The surface this nanobody covers on ribosomal protein S8 is built mostly from beta strands and loops, with oily and aromatic side chains lying among polar and charged ones.

Target sequence: MTQIQSIQSLMSNIKQGQKNNLLSVDIIYSKLNFDILNVLYEEGYIRDFEKKTNKKNQDIINVRLKYYNNTSAIKNIQRVINQHISLKLLNQIDLGLVTYILSTSKGIFSGKEAKRLNLGGTVLLIIW

Starting nanobody: QLQLVESGGGLVQAGGSLRLSCTASGSAFAMGWFRQGPGKEREFVAVIFVGGGFTYYVDSVKGRFTISRDNAKNTLYLQMNSLKSEDTAVYYCAARDASNVYSMYWGKGTRVTVSS

Predicted starting complex, target first:
């Protein structure tokens, strides 16, 4: 599964799960997906996540979805390709309207975390 | 309860310009523009820092769109220049209240149609 296919599968499963008011969804494991989910967990978009093996002996991540006042915590996830955010821009922009997920030299971080770590990066996802 | 009202949409020829406005009923922590084209998911377009002067745009509109804000009037603007057919969409103003991070407030939207 390519990096693009991995992210698209994560996005589709979470969005469909939240649209259908599911308690959890299963996502095929990848290190990229695991790292993205950790950012979502730390930013408060999901309740929890856990690596498991399904009945077909495939590694998966069980994601426990989050709802607030009968609405989903995640409204949408937007894939972004080839858009860089410098540290200067991170220090200047509003990080509260949407959450940026960045690929940096030191791993996958939210815009807030990347700012704290003094890292710019490439935007993978925008979440709200 | 923060309320947002957009205006300024319409029909415009490709290469033309429009200015969208969004008036908020009160102070917002963060404000931005989204859009939803026919048959597409709603997408983020631009955001402006509440203090003014700092902006971020998705690449598809960078250099053509300018977001701005008049804090005295609680009004957000989107100046759209060099419009293309792919800019056809319903444009939504969005804002967050700092006291409730889970609540994103949306306007009803204003339609922009770009004809060839």
């Amino acid at each position: 599964m390519t990096q693009i296919q991995s992210i698209q599968s994560l996005m589709s499963n979470i969005k469909q799960g939240q649209k259908n008011n599911l308690l959890s969804v299963d996502i095929i494991y990848s290190k990229l997906n695991f790292d993205i989910l950790n950012v979502l967990y730390e930013e408060g978009y999901i309740r929890d996540f856990e690596k498991k093996t399904n009945k077909k002996n495939q590694d998966i991540i069980n994601v426990r979805l989050k709802y607030y006042n009968n609405t989903s915590a995640i409204k949408n996830i937007q894939r972004v390709i080839n858009q860089h955010i410098s540290l200067k821009l991170l220090n200047q922009i509003d990080l509260g309207l949407v959450t940026y997920i960045l690929s940096t030299s030191k791993g996958i971080f939210s815009g807030k975390e990347a700012k704290r770590l003094n890292l710019g990066g490439t935007v993978l996802l925008i979440i709200w | 309860q923060l309320q947002l009202v957009e205006s300024g949409g319409g029909l415009v020829q490709a290469g033309g310009s429009l200015r969208l406005s969004c008036t908020a009923s009160g102070s917002a922590f963060a404000m931005g523009w989204f859009r939803q084209g026919p048959g597409k998911e709603r997408e983020f377009v631009a955001v402006i820092f509440v203090g003014g002067g700092f902006t971020y745009y998705v690449d598809s509109v960078k250099g053509r769109f300018t977001i701005s804000r008049d804090n005295a009037k609680n009004t957000l603007y989107l100046q759209m220049n060099s419009l293309k057919s792919e800019d056809t969409a319903v444009y939504y103003c969005a804002a967050r209240d700092a006291s409730n991070v889970y609540s994103m407030y949306w306007g009803k939207g204003t339609r922009v149609t770009v004809s060839s």

Every structure and outcome here comes from computer prediction, not from a laboratory measurement. Numbering runs sequentially along each chain, not by an antibody scheme. Each mutant is made from the best nanobody so far, the current lead, and compared with it.

## A30I/F49D/R96T

Binder A30 and R96 rest against target L97, R96 hydrogen-bonds to the backbone of target G96 and L97, and F49 lies on target I93 and D94. What does A30I/F49D/R96T do?

Predicted binding is far weaker, and no reliable complex emerges. Threonine is probably too short for arginine's bonds, and aspartate may repel target D94.

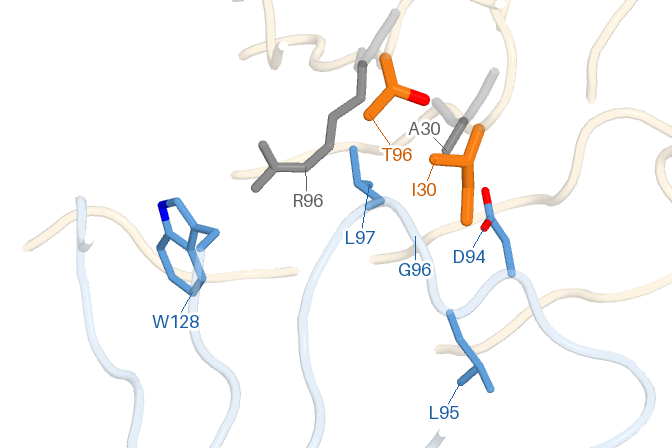
A30I and R96T near target G96 and L97, with old side chains gray, new ones orange and target residues blue. The close-ups each come from a single predicted structure, whose polar contacts are dashed; the description keeps to bonds found in a majority of the models.

## F54R/Y102L

Binder F54 touches target Q92, while Y102 hydrogen-bonds to target K66 and leans on target Y68. How does F54R/Y102L fare?

It is a much poorer predicted binder, with no dependable placement. Leucine lacks tyrosine's ring and hydroxyl, which may account for the loss.

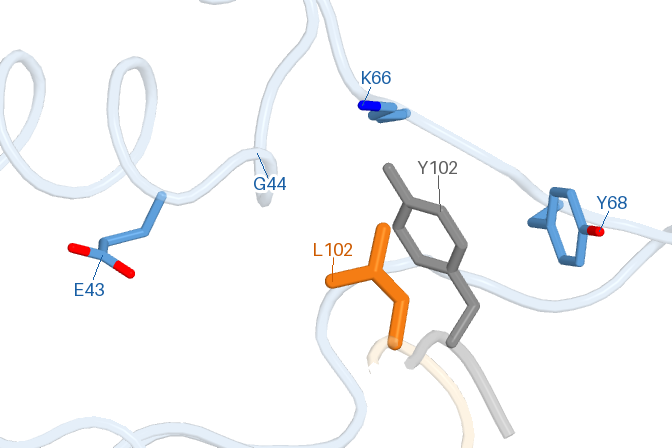
Y102L beside target K66 and Y68.

## A30K/Y56V

Binder A30 contacts target L97. Y56 sits among target I85, L89 and Y100 and hydrogen-bonds to target Q83. What follows from A30K/Y56V?

Predicted affinity decreases, and the pose is uncertain. Valine may leave tyrosine's space underfilled, and charged lysine may suit an oily neighbor poorly.

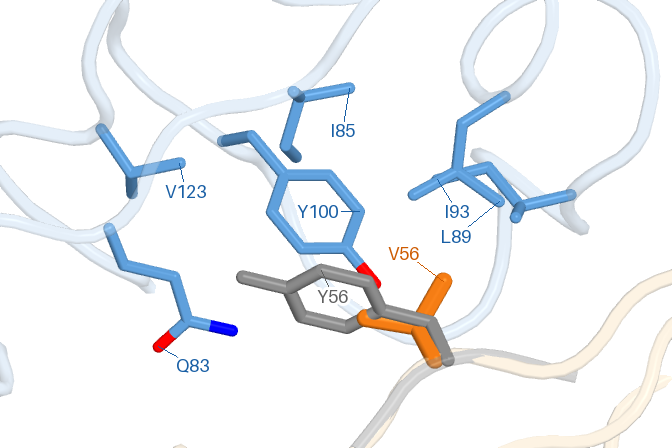
Y56V among target Q83, I85, L89 and Y100.

## F29Y/F54R

Binder F29 grazes target D94 and G96, and F54 rests on target Q92. Does F29Y/F54R help or hurt?

The mutant outperforms the start in silico and becomes the current lead. Y29 only brushes target D94, while R54 keeps the contact with target Q92 and adds a backbone-to-backbone hydrogen bond, a possible source of the gain. Arginine's acceptance here suggests that Y102L drove the earlier F54R/Y102L loss.

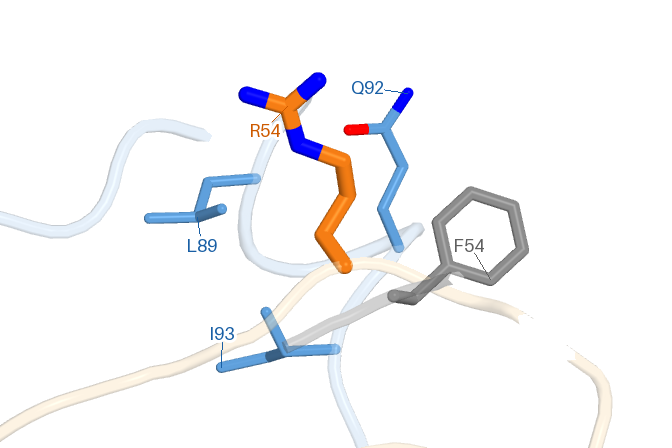
F54R beside target L89, Q92 and I93.

## R96L/M104Y

Binder R96 bonds to the target backbone at G96 and L97, and M104 lies against target L97 and W128. What happens with R96L/M104Y?

The pair is predicted to weaken binding greatly, leaving no trustworthy pose. Leucine's side chain cannot donate hydrogen bonds, and rigid tyrosine may not fit where flexible methionine does.

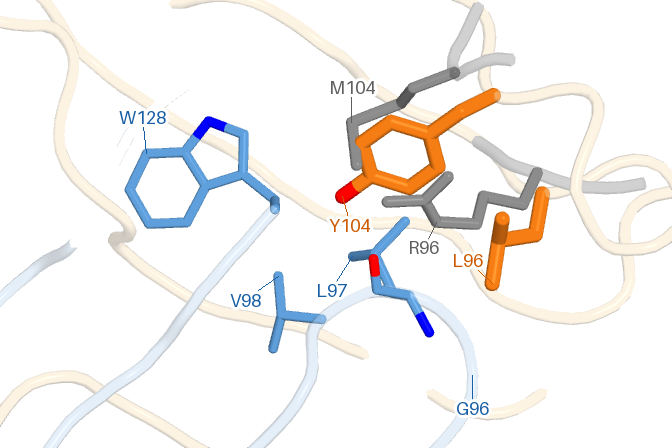
R96L and M104Y near target G96, L97 and W128.

## G32M/V47L

Binder G32 scarcely reaches target L97, while V47 presses on target D94 and L97. How does G32M/V47L compare?

Predicted affinity decreases sharply, and the nanobody cannot be placed with confidence. Both edits add bulk near target L97, so crowding is plausible.

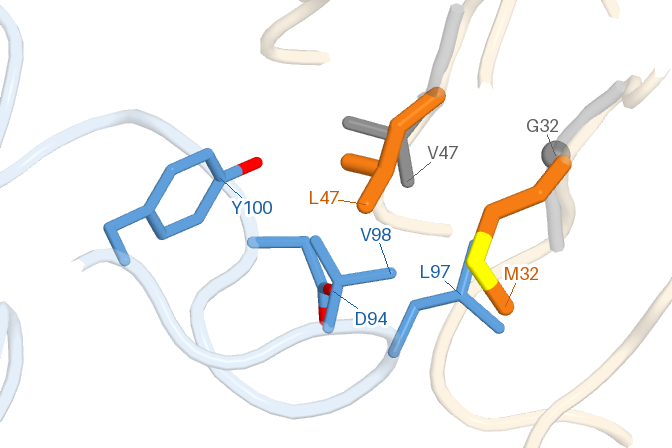
G32M and V47L near target D94, L97 and V98.

## F49I/A94I

Binder F49 rests on target D94, and binder A94 just brushes target L97. What is the effect of F49I/A94I?

This mutant underperforms the current lead by a wide margin in silico. Isoleucine branches close to the backbone and may fit awkwardly, but there is no reliable pose to explain the result.

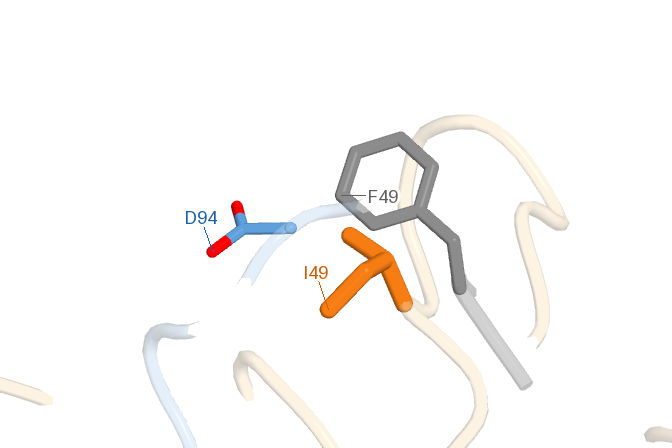
F49I beside target D94.

## A95M/R96Y

Binder A95 has only a glancing contact with target L97, whereas R96 bonds to that loop's backbone. Where does A95M/R96Y land?

Predicted binding is much weaker, with no settled arrangement. Threonine, leucine and now tyrosine at binder position 96 all accompany large losses, hinting that arginine's long reach to the backbone matters.

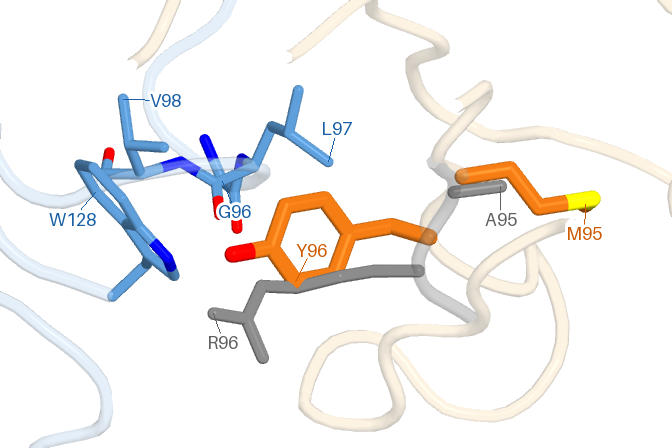
A95M and R96Y near target G96 and L97.

## F49N/R54Q

Binder F49 lies against target D94, and R54 shares a backbone hydrogen bond with target Q92. What does F49N/R54Q bring?

Predicted affinity increases greatly, making this the current lead. N49 skims target Q92 and D94, and Q54 touches target Q92 without the backbone bond. These lighter contacts do not explain the gain, though a small polar amide may suit the acidic target D94 better than a phenyl ring does.

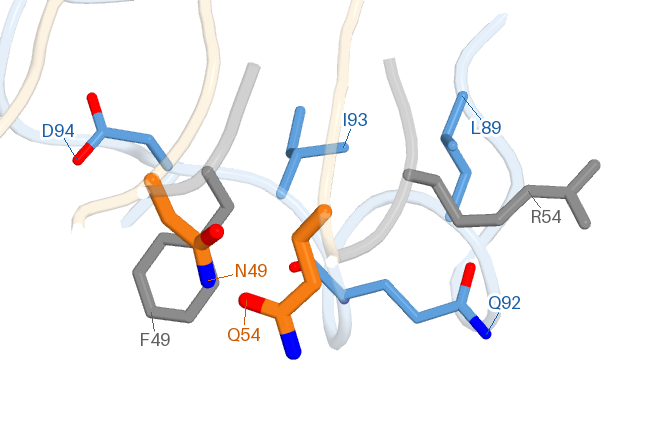
F49N and R54Q near target Q92 and D94.

## Y56V/M104L

Binder Y56 bonds to target Q83 and nestles among target I85, L89, I93 and Y100. M104 spans target L97 and W128. How does Y56V/M104L do?

It is a far poorer predicted binder. V56 meets target Q92, L95 and Y100, L104 keeps only target W128, and binder D59 loses a hydrogen bond to target Q83. The interface seems to shift around the smaller side chains.

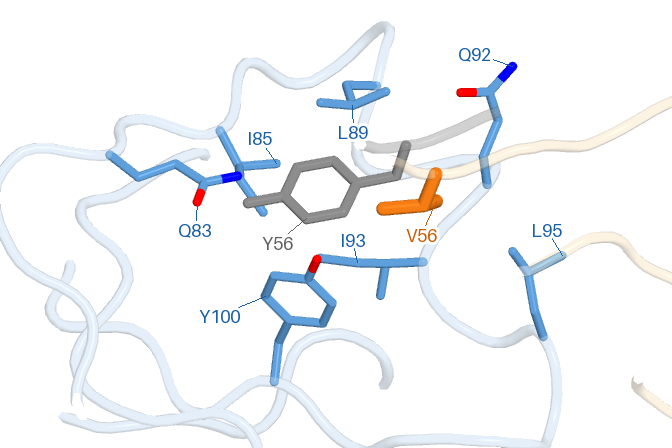
Y56V among target Q83, I85, L95 and Y100.

## R96I/Y102R/M104L

Binder R96 holds the backbone of target G96 and L97, Y102 leans on target Y68, and M104 contacts target L97 and W128. What comes of R96I/Y102R/M104L?

Together they are predicted to weaken binding substantially. I96 and L104 still touch target L97, but the loop's backbone bonds and position 104's contact with target W128 vanish, and R102 finds no steady partner. Any of these losses could contribute.

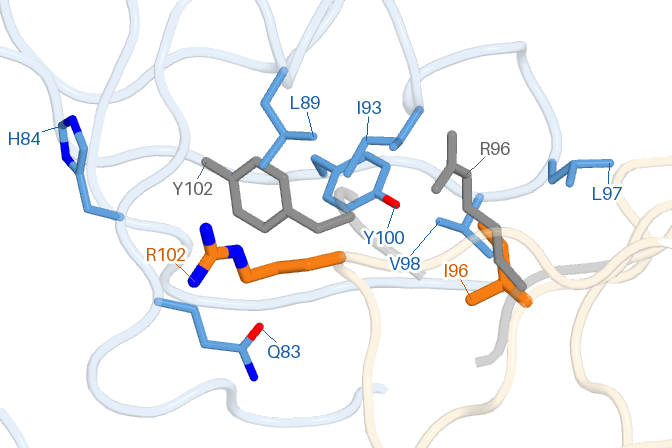
R96I and Y102R, with target I93, L97 and Y100.

## I48H/Q54Y/Y56F

Binder I48 grazes target D94, Q54 touches target Q92, and Y56 bonds to target Q83 from a largely oily pocket. Which way does I48H/Q54Y/Y56F move the prediction?

Predicted binding is stronger, and all three edits carry forward. H48 and Y54 make only faint contacts. F56 gives up the hydrogen bond and target L89 but reaches target V123 and I126. Without a hydroxyl, the ring may settle deeper, although this mutant does not isolate that edit.

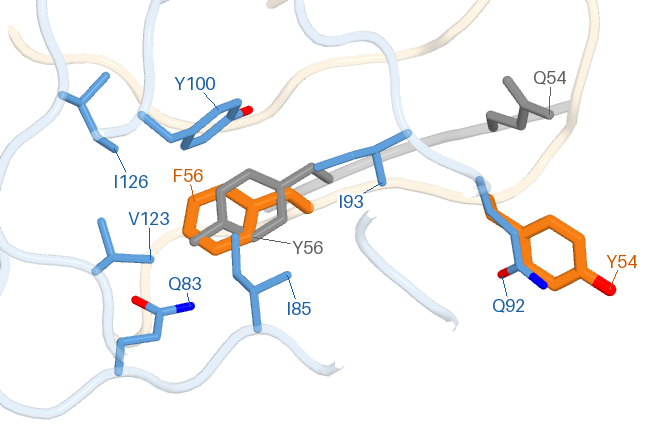
Q54Y and Y56F with target Q92, Y100, V123 and I126.

## Y54T/F56A

Binder Y54 skims target Q92 and I93, while F56 fills the pocket around target I85 and Y100. What does Y54T/F56A change?

Predicted affinity decreases steeply. T54 gains hydrogen bonds to the backbone of target Q92 and D94, but A56 hardly reaches the pocket, and binder D59 loses its bonds to target Q83. The new bonds apparently cannot make up for the missing ring.

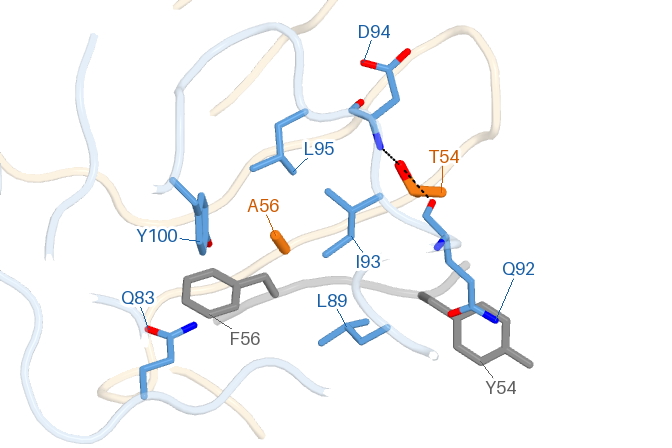
Y54T and F56A near target Q92, D94 and Y100.

## Y54R/F56Y

Binder Y54 sits loosely by target Q92 and I93, and F56 extends to target V123 and I126. How about Y54R/F56Y?

The mutant underperforms heavily in silico. R54 rests on target Q92, and Y56 regains the bond to target Q83 while losing target V123 and I126. Both residues appeared in an earlier lead, but the deeper oily contact now available seems worth more than that bond.

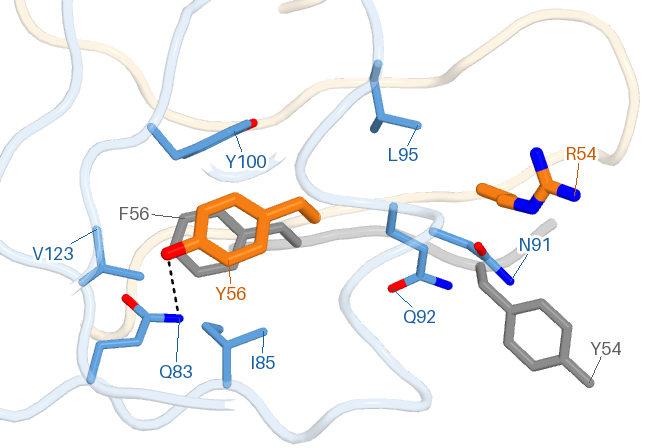
Y54R and F56Y near target Q83, Q92 and V123.

## N49R/F56H

Binder N49 brushes target Q92, and F56 occupies the oily pocket beside target Q83. What results from N49R/F56H?

This is a much poorer predicted binder. R49 forms a salt bridge with target D94, and H56 hydrogen-bonds to target Q83 and Y100. However, most pocket contacts disappear, as do the bonds from binder Y57 and D59 to target Q83. Histidine is probably too small and polar here.

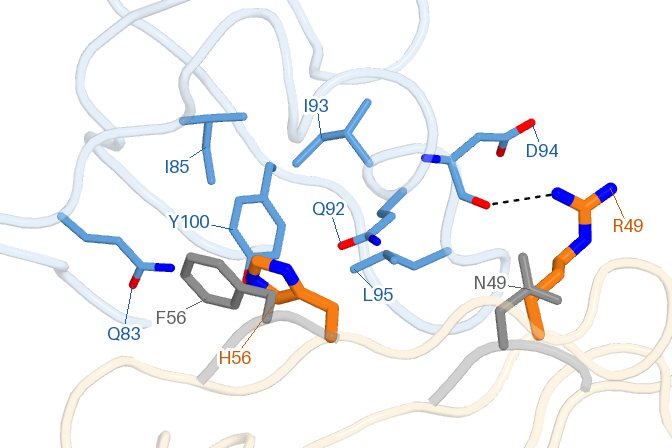
N49R and F56H near target Q83, D94 and Y100.

## V47L/N49R

Binder V47 lies on target L97, and N49 lightly meets target Q92. How does V47L/N49R turn out?

Predicted binding is weaker. L47 contacts target D94 instead, R49 makes no salt bridge, and binder F56 loses target V123 and I126. As with G32M/V47L, leucine's extra bulk may disturb the fit.

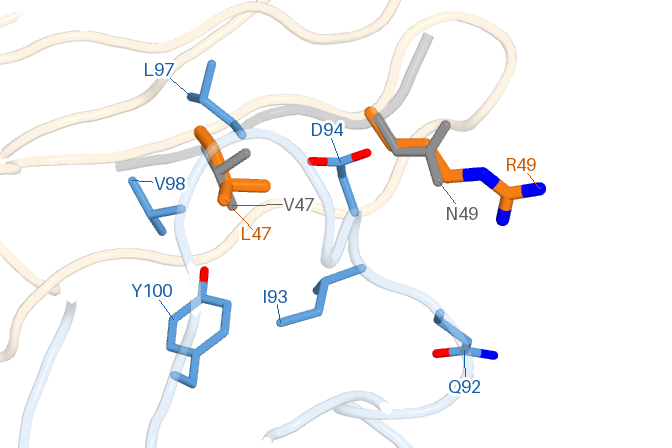
V47L and N49R near target Q92, D94 and L97.

## Y54Q/A94M

Binder Y54 grazes target Q92 and I93, and binder A94 hardly reaches target L97. What does Y54Q/A94M yield?

It is a better predicted binder and becomes the current lead. M94 settles against target L97, binder M104 trades that residue for target K75, and Q54 stays peripheral. Binder E41 loses a bond to target N76. Unbranched methionine may fill a gap that suits isoleucine less well, though neither was tried alone.

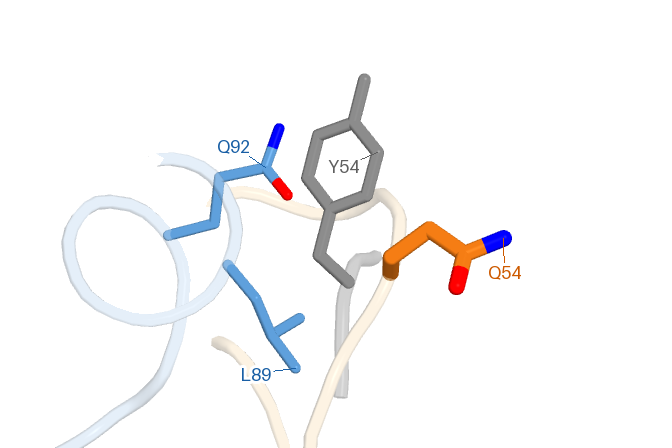
Y54Q beside target L89 and Q92.

## What the target wants

The Y54Q/A94M mutant is the best overall. It differs from the start by F29Y/I48H/F49N/F54Q/Y56F/A94M, and has far stronger predicted binding and a confidently modelled interface.

Final nanobody: QLQLVESGGGLVQAGGSLRLSCTASGSAYAMGWFRQGPGKEREFVAVHNVGGGQTFYVDSVKGRFTISRDNAKNTLYLQMNSLKSEDTAVYYCMARDASNVYSMYWGKGTRVTVSS

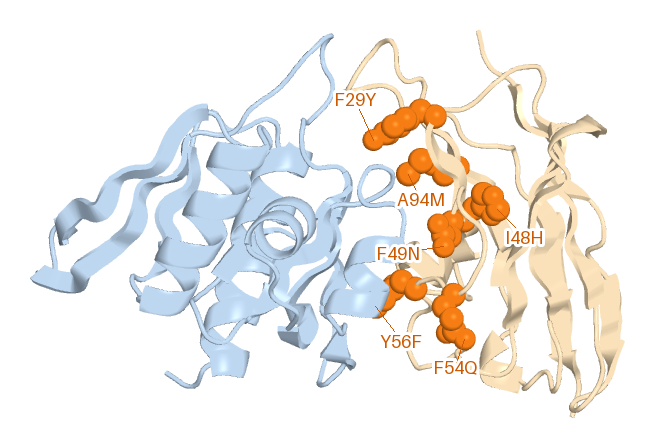
The final complex, with the target pale blue, the binder pale orange and side chains that differ from the start as orange spheres.

Because the edits come in groups, preferences at single positions are inferences. The predictions favor phenylalanine at binder position 56, in the pocket of target I85, I93, Y100, V123 and I126, and arginine at binder position 96, bonding to the backbone of target G96 and L97. Around target L97, they favor compact A30, G32 and V47 and flexible M94 on the binder. Neutral amides suit binder positions 49 and 54, while Y102 and M104 are worth keeping against target Y68 and W128.

Several unedited binder residues complete the modelled interface: F34, F44 and W106 cover target W128, E41 pairs with target K15, and Y57 and D59 bond to target Q83.

The predictions disfavor replacing binder R96, enlarging V47, or putting a small or polar side chain at position 56, even when new hydrogen bonds come in exchange.